Reading an antibody interface with E. coli tRNA-specific adenosine deaminase

The target is the CMP/dCMP-type deaminase domain of this enzyme, from Escherichia coli O6:H1: FSHEYWMRHAMTLAKRAWDEREVPVGAVLVHNNRVIGEGWNRPIGRHDPTAHAEIMALRQGGLVMQNYRLIDATLYVTLEPCVMCAGAMIHSRIGRVVFGARDAKTGAAGSL

The starting antibody Fv is: VH: QVQLVQSGAEVKKPGASVKVSCKAFGYTFTGYNIHWVRQAPGQGLEWVGWIEPNDGETNYAQKFQGRVTMTRDTSISTAYMELSRLRSDDTAVYYCARAIGPHSPLDIWGQGTMVTVSS VL: DIQMTQSPSSVSASVGDRVTIACRASESIYENLNWYQQRPGKAPQLLIYAASNLQSGVPSRFSGSGSGTDFTLTINSLQPEDFATYYCQQENKEPLTFGGGTKLEIK

In silico complex, binder last:
């Protein structure tokens, strides 16, 4: 699997946020080439200022892995994470963050 | 062992409703979506919709909008699909299947529930 | 909606044969294609995800290839347990749609 493949998945989640009239951000959490978490931006609809795509993906990953530490997971997010989400990534011990790919067709996002 | 176990076969008359259950074993029920897919006798597979058990969010194929309701009870790790105003062309095997999200592979399937609609 | 077209609708083959099944999408779905096997009287089972990746526990004689609109499932050395119906399925857009199926029969 390429970074482009996973980022394209995150873009489909960003589209869901757009359709819900949110800032269009999507995130996919990957471990061992499997999705363990998905999220799209929902702070307006959820009335929750912390309901960012990244936070939602990390929460799902914790449920799937039954562990709050998500070691060796890679988070793909369509937009550079804010300070809150960066803090959550540190607490979750994820191995890598990839962000800022605008179109998965045109190339891979860089690694951290 | 990860598995989905569905309720037994149903025979219904046109105009009635049916509610099919899907109980999850061996994994964290709230961590995955449940999709519903049906198969009419001798036919292919048709997607009905999905439910996210953690918050109860649903999405239905337009064909079923207004007739289908998907619910869950997280205390017993069970998803439900209710189809109302049944007609003869709703006769099918109804499957539940697990996926991580709306656009992810259906990696575990229930055994199927035959619903027969006849007058 | 994205239409998925499978060919052939049925195929007869002998144990040990190589079999290929084609799947075509009505628009680009990138690599967002899954393959399922359905044995008679059983639920479908996931074989291949993301066009080419074997699901855990699937024998290596199964392989998938393709991207965009054209995809292929290949069985390299057909075994008796492989006689089933095979479905492709796109996950690029809702509603999720399946191909019409390919029935693989013993010659």
């Amino acid at each position: 699997f390429s970074h482009e493949y996973w980022m394209r998945h995150a873009m489909t989640l960003a589209k869901r946020a757009w359709d819900e009239r949110e800032v269009p951000v999507g995130a996919v959490l990957v471990h061992n080439n499997r999705v363990i978490g998905e999220g799209w931006n929902r702070p307006i609809g959820r009335h929750d200022p912390t309901a960012h795509a990244e936070i939602m993906a990390l929460r799902q990953g914790g449920l799937v892995m039954q562990n709050y530490r998500l070691i060796d997971a890679t988070l793909y997010v369509t937009l550079e994470p804010c300070v809150m989400c960066a803090g959550a990534m540190i607490h979750s011990r994820i191995g890598r963050v990839v962000f800022g790919a605008r179109d998965a067709k045109t190339g891979a996002a860089g690694s951290l | 062992q990860v598995q989905l176990v569905q309720s037994g076969a149903e025979v219904k008359k046109p105009g009635a409703s049916v509610k099919v259950s899907c109980k999850a074993f061996g994994y964290t029920f709230t961590g995955y979506n449940i999709h519903w897919v049906r198969q009419a006798p001798g036919q292919g597979l048709e997607w009905v919709g999905w439910i996210e058990p953690n918050d109860g969010e649903t999405n239905y194929a337009q064909k079923f909008q207004g007739r289908v309701t998907m619910t869950r009870d997280t205390s017993i790790s069970t998803a439900y699909m209710e189809l109302s105003r049944l007609r003869s062309d709703d006769t099918a095997v109804y499957y539940c299947a697990r996926a991580i999200g709306p656009h992810s592979p259906l990696d575990i399937w229930g055994q199927g529930t035959m619903v027969t609609v006849s007058s | 909606d994205i239409q998925m077209t499978q060919s052939p609708s049925s195929v007869s083959a002998s144990v040990g044969d190589r079999v290929t099944i084609a799947c075509r999408a009505s628009e680009s779905i990138y690599e967002n294609l899954n393959w399922y096997q359905q044995r008679p009287g059983k639920a479908p089972q996931l074989l291949i995800y993301a066009a080419s990746n074997l699901q855990s526990g699937v024998p290596s004689r199964f392989s998938g290839s393709g991207s965009g609109t054209d995809f292929t499932l290949t069985i390299n050395s057909l075994q008796p347990e492989d006689f089933a119906t095979y479905y492709c399925q796109q996950e690029n857009k809702e509603p999720l749609t399946f191909g019409g199926g390919t029935k693989l029969e013993i010659k």

The site spans target helices bearing Arg8, Arg16, Arg46 and Gln60, strand residues from Arg34 to Trp40, and nearby loops. Antibody residues are marked VH or VL, and unmarked residues are the target's. Numbering is sequential along each chain. All structures and outcomes here are computed, and none has been checked by experiment. Each design is built on the current lead, initially the starting Fv, and compared with it.

Q: VH Gly31 in CDR-H1 and VH Ile100 in CDR-H3 both make backbone hydrogen bonds to Gln60, and the isoleucine rests against Val35, Ile36 and Gln60. What comes of VH Gly31 to Tyr with VH Ile100 to Pro?

A: Predicted affinity falls, and the complex cannot be modelled reliably. Tyrosine may crowd the site, or proline may distort its loop.

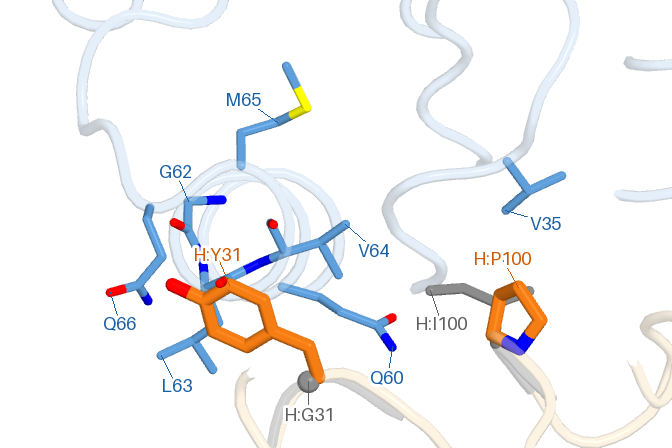
VH Gly31 to Tyr and VH Ile100 to Pro, overlaid on the earlier pose near Val35, Gln60 and Val64, with old side chains gray, new ones orange and target residues blue. In every panel, a dashed line is a polar contact in that particular model; some don't hold up in repeat predictions, and the text doesn't count them.

Q: VH Asn54 in CDR-H2 only grazes Leu63. How does VH Asn54 to Thr fare?

A: It is predicted to be harmless, but brings no gain and is not kept. Threonine also just brushes Leu63, suggesting that this position contributes little.

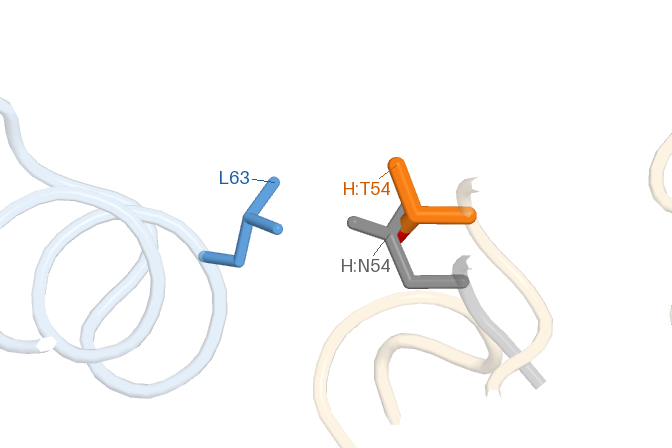
VH Asn54 to Thr, beside Leu63.

Q: VH Ser104 in CDR-H3 hydrogen-bonds to Glu38. What does VH Ser104 to Thr do?

A: Predicted affinity rises sharply, and this becomes the current lead. Threonine trades the hydrogen bond for packing against Val35 and Glu38, while VL Tyr49 and VL Gln55 gain contacts with Arg34. Its extra methyl group probably fills space against the target's strand.

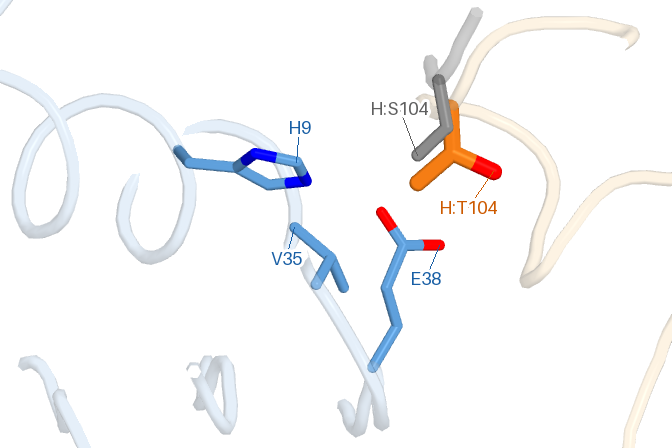
VH Ser104 to Thr, with His9, Val35 and Glu38.

Q: VL Asn92 in CDR-L3 scarcely reaches Thr12. What about VL Asn92 to Arg?

A: This is a predicted gain, and it is carried forward. Arginine hydrogen-bonds to Thr12, its length apparently spanning a gap that asparagine cannot.

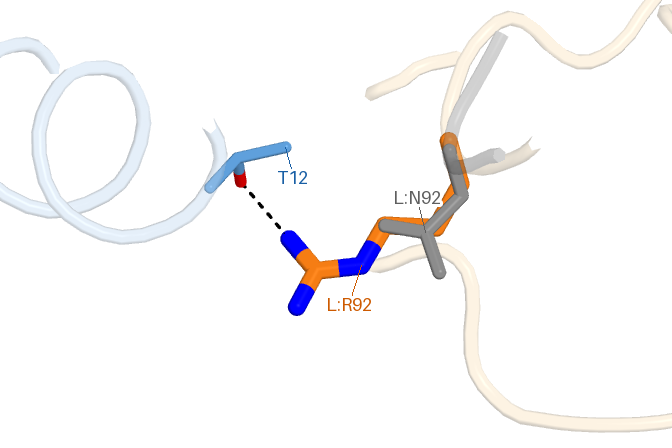
VL Asn92 to Arg, beside Thr12.

Q: In the current lead, framework residue VL Tyr49 lies in light contact with Phe1, Asn33 and Arg34. What follows from VL Tyr49 to Asp?

A: Predicted affinity holds about level, so tyrosine stays. Aspartate forms a salt bridge with Arg34, but the cost of stripping water from the charges may cancel the benefit.

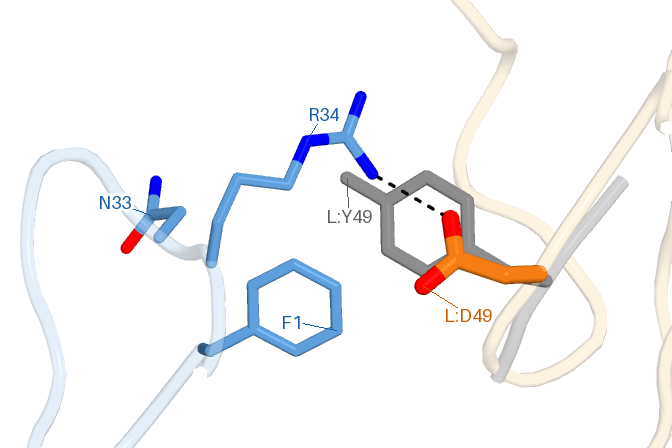
VL Tyr49 to Asp, with Phe1, Asn33 and Arg34.

Q: VH Gly31 has its backbone hydrogen bond to Gln60, and VL Arg92 bonds to Thr12. How does VH Gly31 to Tyr fare alongside VL Arg92 to Ala?

A: The design comes out far behind in the prediction, with no dependable binding geometry. Alanine cannot make arginine's hydrogen bond. Both designs with tyrosine at VH 31 lose ground, which casts suspicion on it, though neither tests it alone.

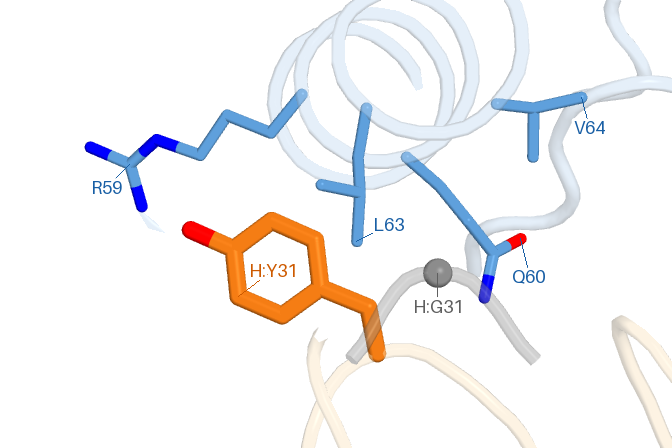
VH Gly31 to Tyr, with Gln60, Leu63 and Val64.

Q: VH Ile100 now sits against Val35, Ile36, Gly37 and Val64 and keeps its bond to Gln60, while VL Glu94 in CDR-L3 pairs with Arg16. What happens with VH Ile100 to Met and VL Glu94 to Gln?

A: The modelled interaction gets much weaker, and the antibody's placement is uncertain. Flexible methionine may fit the patch less well than branched isoleucine, and glutamine lacks the charge for a salt bridge. Either edit could be responsible.

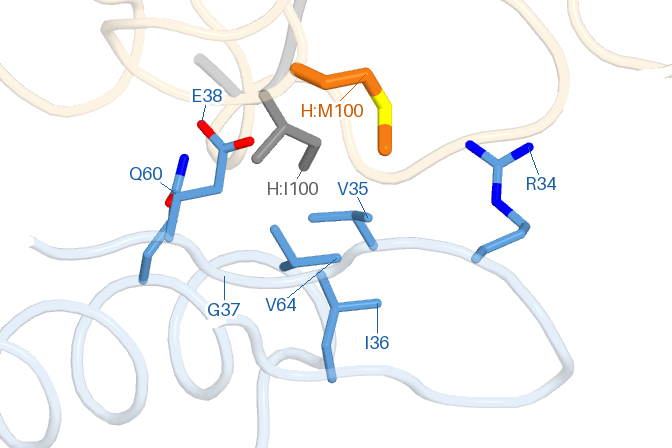
VH Ile100 to Met, with Val35, Ile36, Gln60 and Val64.

Q: VH Pro102 in CDR-H3 leans on Arg16 and Trp40. What is the effect of VH Pro102 to Ser?

A: It is predicted to be harmful. Serine makes a backbone hydrogen bond to Glu38, but the proline packing goes, as does a hydrogen bond from VH His103 to Arg16. New CDR-H2 salt bridges to Arg42 apparently do not compensate.

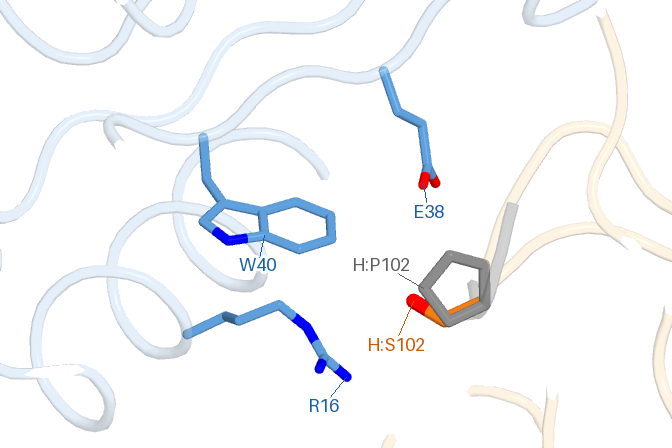
VH Pro102 to Ser, with Arg16, Glu38 and Trp40.

Q: Its neighbour, VH Gly101, just skims Glu38. What about VH Gly101 to Lys?

A: The predicted loss is large, and no trustworthy arrangement emerges. Despite the nearby negative charge, there may be no room for lysine, or the loop may need glycine's backbone freedom.

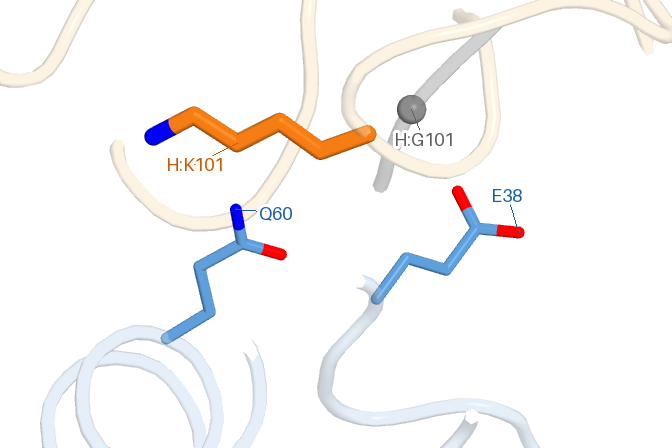
VH Gly101 to Lys, with Glu38 and Gln60.

Q: VH Tyr32 in CDR-H1 rests on Val64, and VL Glu31 in CDR-L1 forms a salt bridge with Arg8. What do VH Tyr32 to Ile and VL Glu31 to Phe do together?

A: Predicted affinity falls steeply, leaving the new contacts unresolved. Losing the charge pair is a plausible cause, but so is losing the ring against Val64.

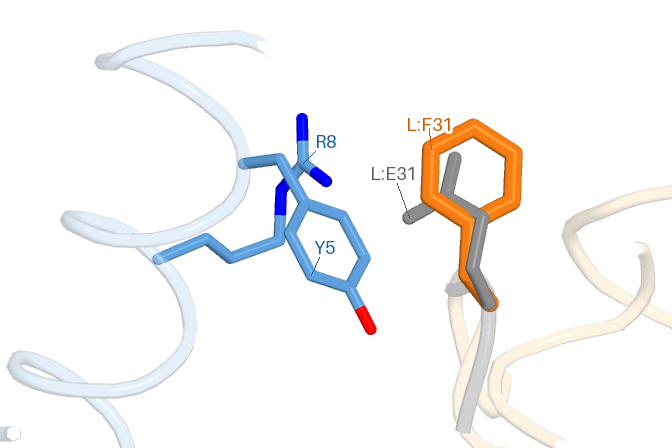
VL Glu31 to Phe, overlaid on the earlier pose near Tyr5 and Arg8.

Q: Returning to the proline that lies against Arg16 and Trp40, how does VH Pro102 to Trp fare?

A: It comes out far behind in the prediction. Tryptophan touches the same residues, but VH Thr104 loses its packing on Glu38. Taken with serine, this suggests that proline's compact, rigid ring shapes the loop.

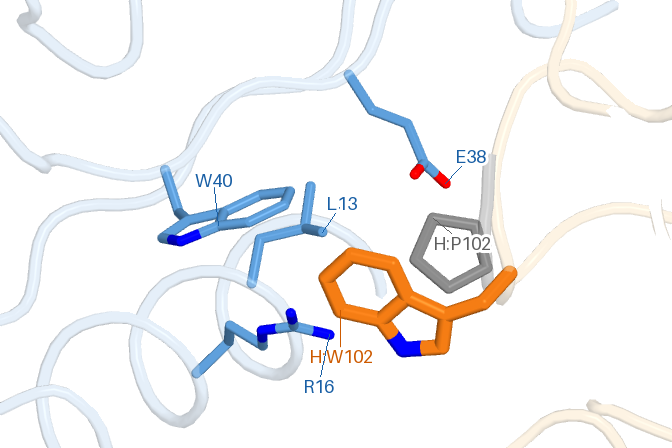
VH Pro102 to Trp, with Leu13, Arg16, Glu38 and Trp40.

Q: VH Thr104 nestles against Val35 and Glu38. What does VH Thr104 to Ser do now that VL Arg92 is present?

A: It brings a large predicted loss. The hydrogen bond to Glu38 returns, but the threonine packing disappears and VH Ile100 loses touch with Gly37. The methyl group again seems to matter more than that bond.

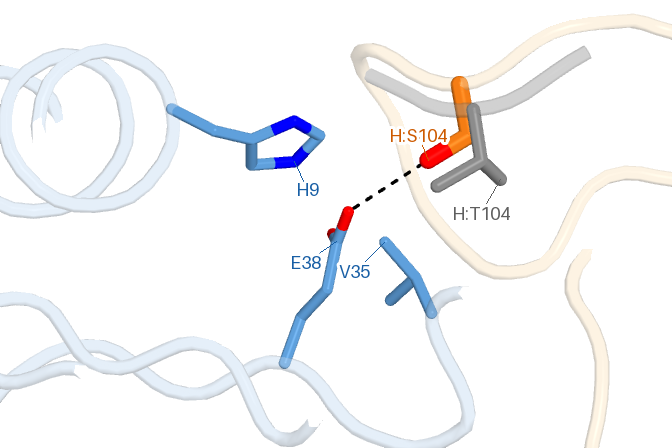
VH Thr104 to Ser, with His9, Val35 and Glu38.

Q: VH Glu57 in CDR-H2 pairs with Arg42 and Arg46 while lying near the like-charged Glu20. VL Gln55 in CDR-L2 has no consistent contact in the current lead. What comes of VH Glu57 to Tyr with VL Gln55 to Glu?

A: The modelled interaction gets stronger, and both edits are kept. Tyrosine hydrogen-bonds to Glu20 and lies against Arg46, while VL Glu55 pairs with Arg34. VH Glu52 takes over the salt bridges to Arg42 and Arg46, and VH Trp50 meets Trp40. Relieved repulsion and the added charge pair could both contribute, and their shares cannot be separated.

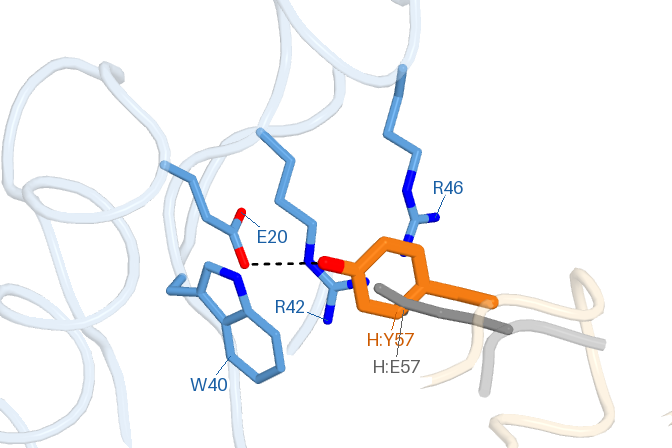
VH Glu57 to Tyr, with Glu20, Trp40, Arg42 and Arg46.

Q: With VH Glu52 bridging Arg42 and Arg46, what follows from VH Glu52 to Met?

A: Predicted affinity falls. Methionine settles against Trp40, while VH Trp50 loses that contact. Although VH Asp55 picks up Arg42, a neutral side chain probably serves these arginines less well than glutamate.

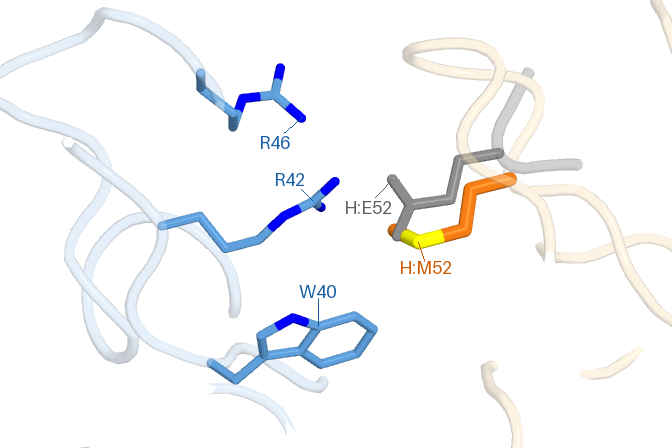
VH Glu52 to Met, with Trp40, Arg42 and Arg46.

Q: VL Glu94 forms a salt bridge with Arg16. What about VL Glu94 to Arg?

A: It is predicted to be very harmful. A positive charge now sits near Arg16, which also loses its hydrogen bond with VH His103. Turning attraction into repulsion is the likely reason.

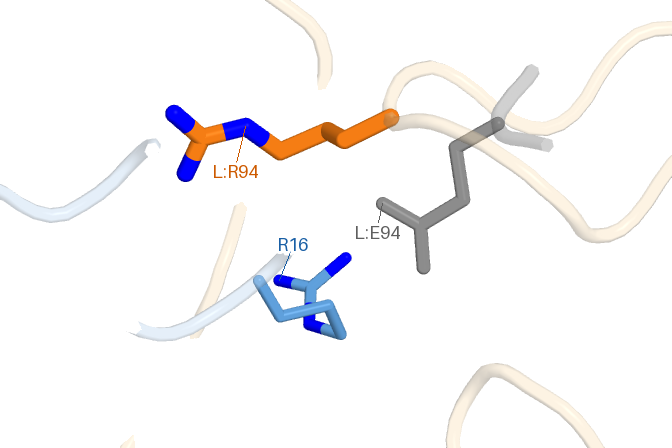
VL Glu94 to Arg, beside Arg16.

The best design overall combines VH Glu57 to Tyr, VH Ser104 to Thr, VL Gln55 to Glu and VL Asn92 to Arg. It comes out far ahead of the start in the prediction, with a confidently modelled interface.

Its sequence is: VH: QVQLVQSGAEVKKPGASVKVSCKAFGYTFTGYNIHWVRQAPGQGLEWVGWIEPNDGYTNYAQKFQGRVTMTRDTSISTAYMELSRLRSDDTAVYYCARAIGPHTPLDIWGQGTMVTVSS VL: DIQMTQSPSSVSASVGDRVTIACRASESIYENLNWYQQRPGKAPQLLIYAASNLESGVPSRFSGSGSGTDFTLTINSLQPEDFATYYCQQERKEPLTFGGGTKLEIK

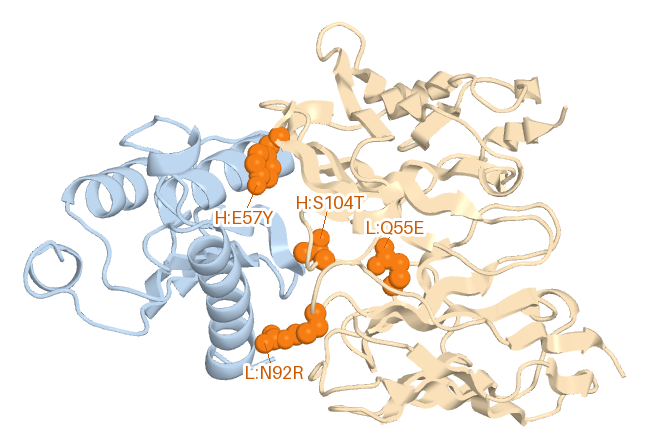
The final complex, with the target pale blue, the antibody pale orange and side chains that differ from the start as orange spheres.

Against this target, the predictions favor a closely fitted CDR-H3: glycine at VH 101, proline at VH 102 against Arg16 and Trp40, and threonine at VH 104 against Val35 and Glu38. They also support keeping VH Gly31, VH Tyr32 and VH Ile100 near Gln60 and Val64, though these are only changed in pairs.

Around that core, they favor acidic side chains facing the target's arginines, most clearly VL Glu94 at Arg16 and VH Glu52 at Arg42 and Arg46, plus a long hydrogen-bond donor at VL 92 for Thr12. Paired edits give less direct support to VL Glu31 at Arg8, VL Glu55 at Arg34 and an uncharged donor, VH Tyr57, at Glu20. They weigh against bulky replacements at VH 101 and 102, removing established charge pairs without a substitute, and placing a positive charge beside Arg16.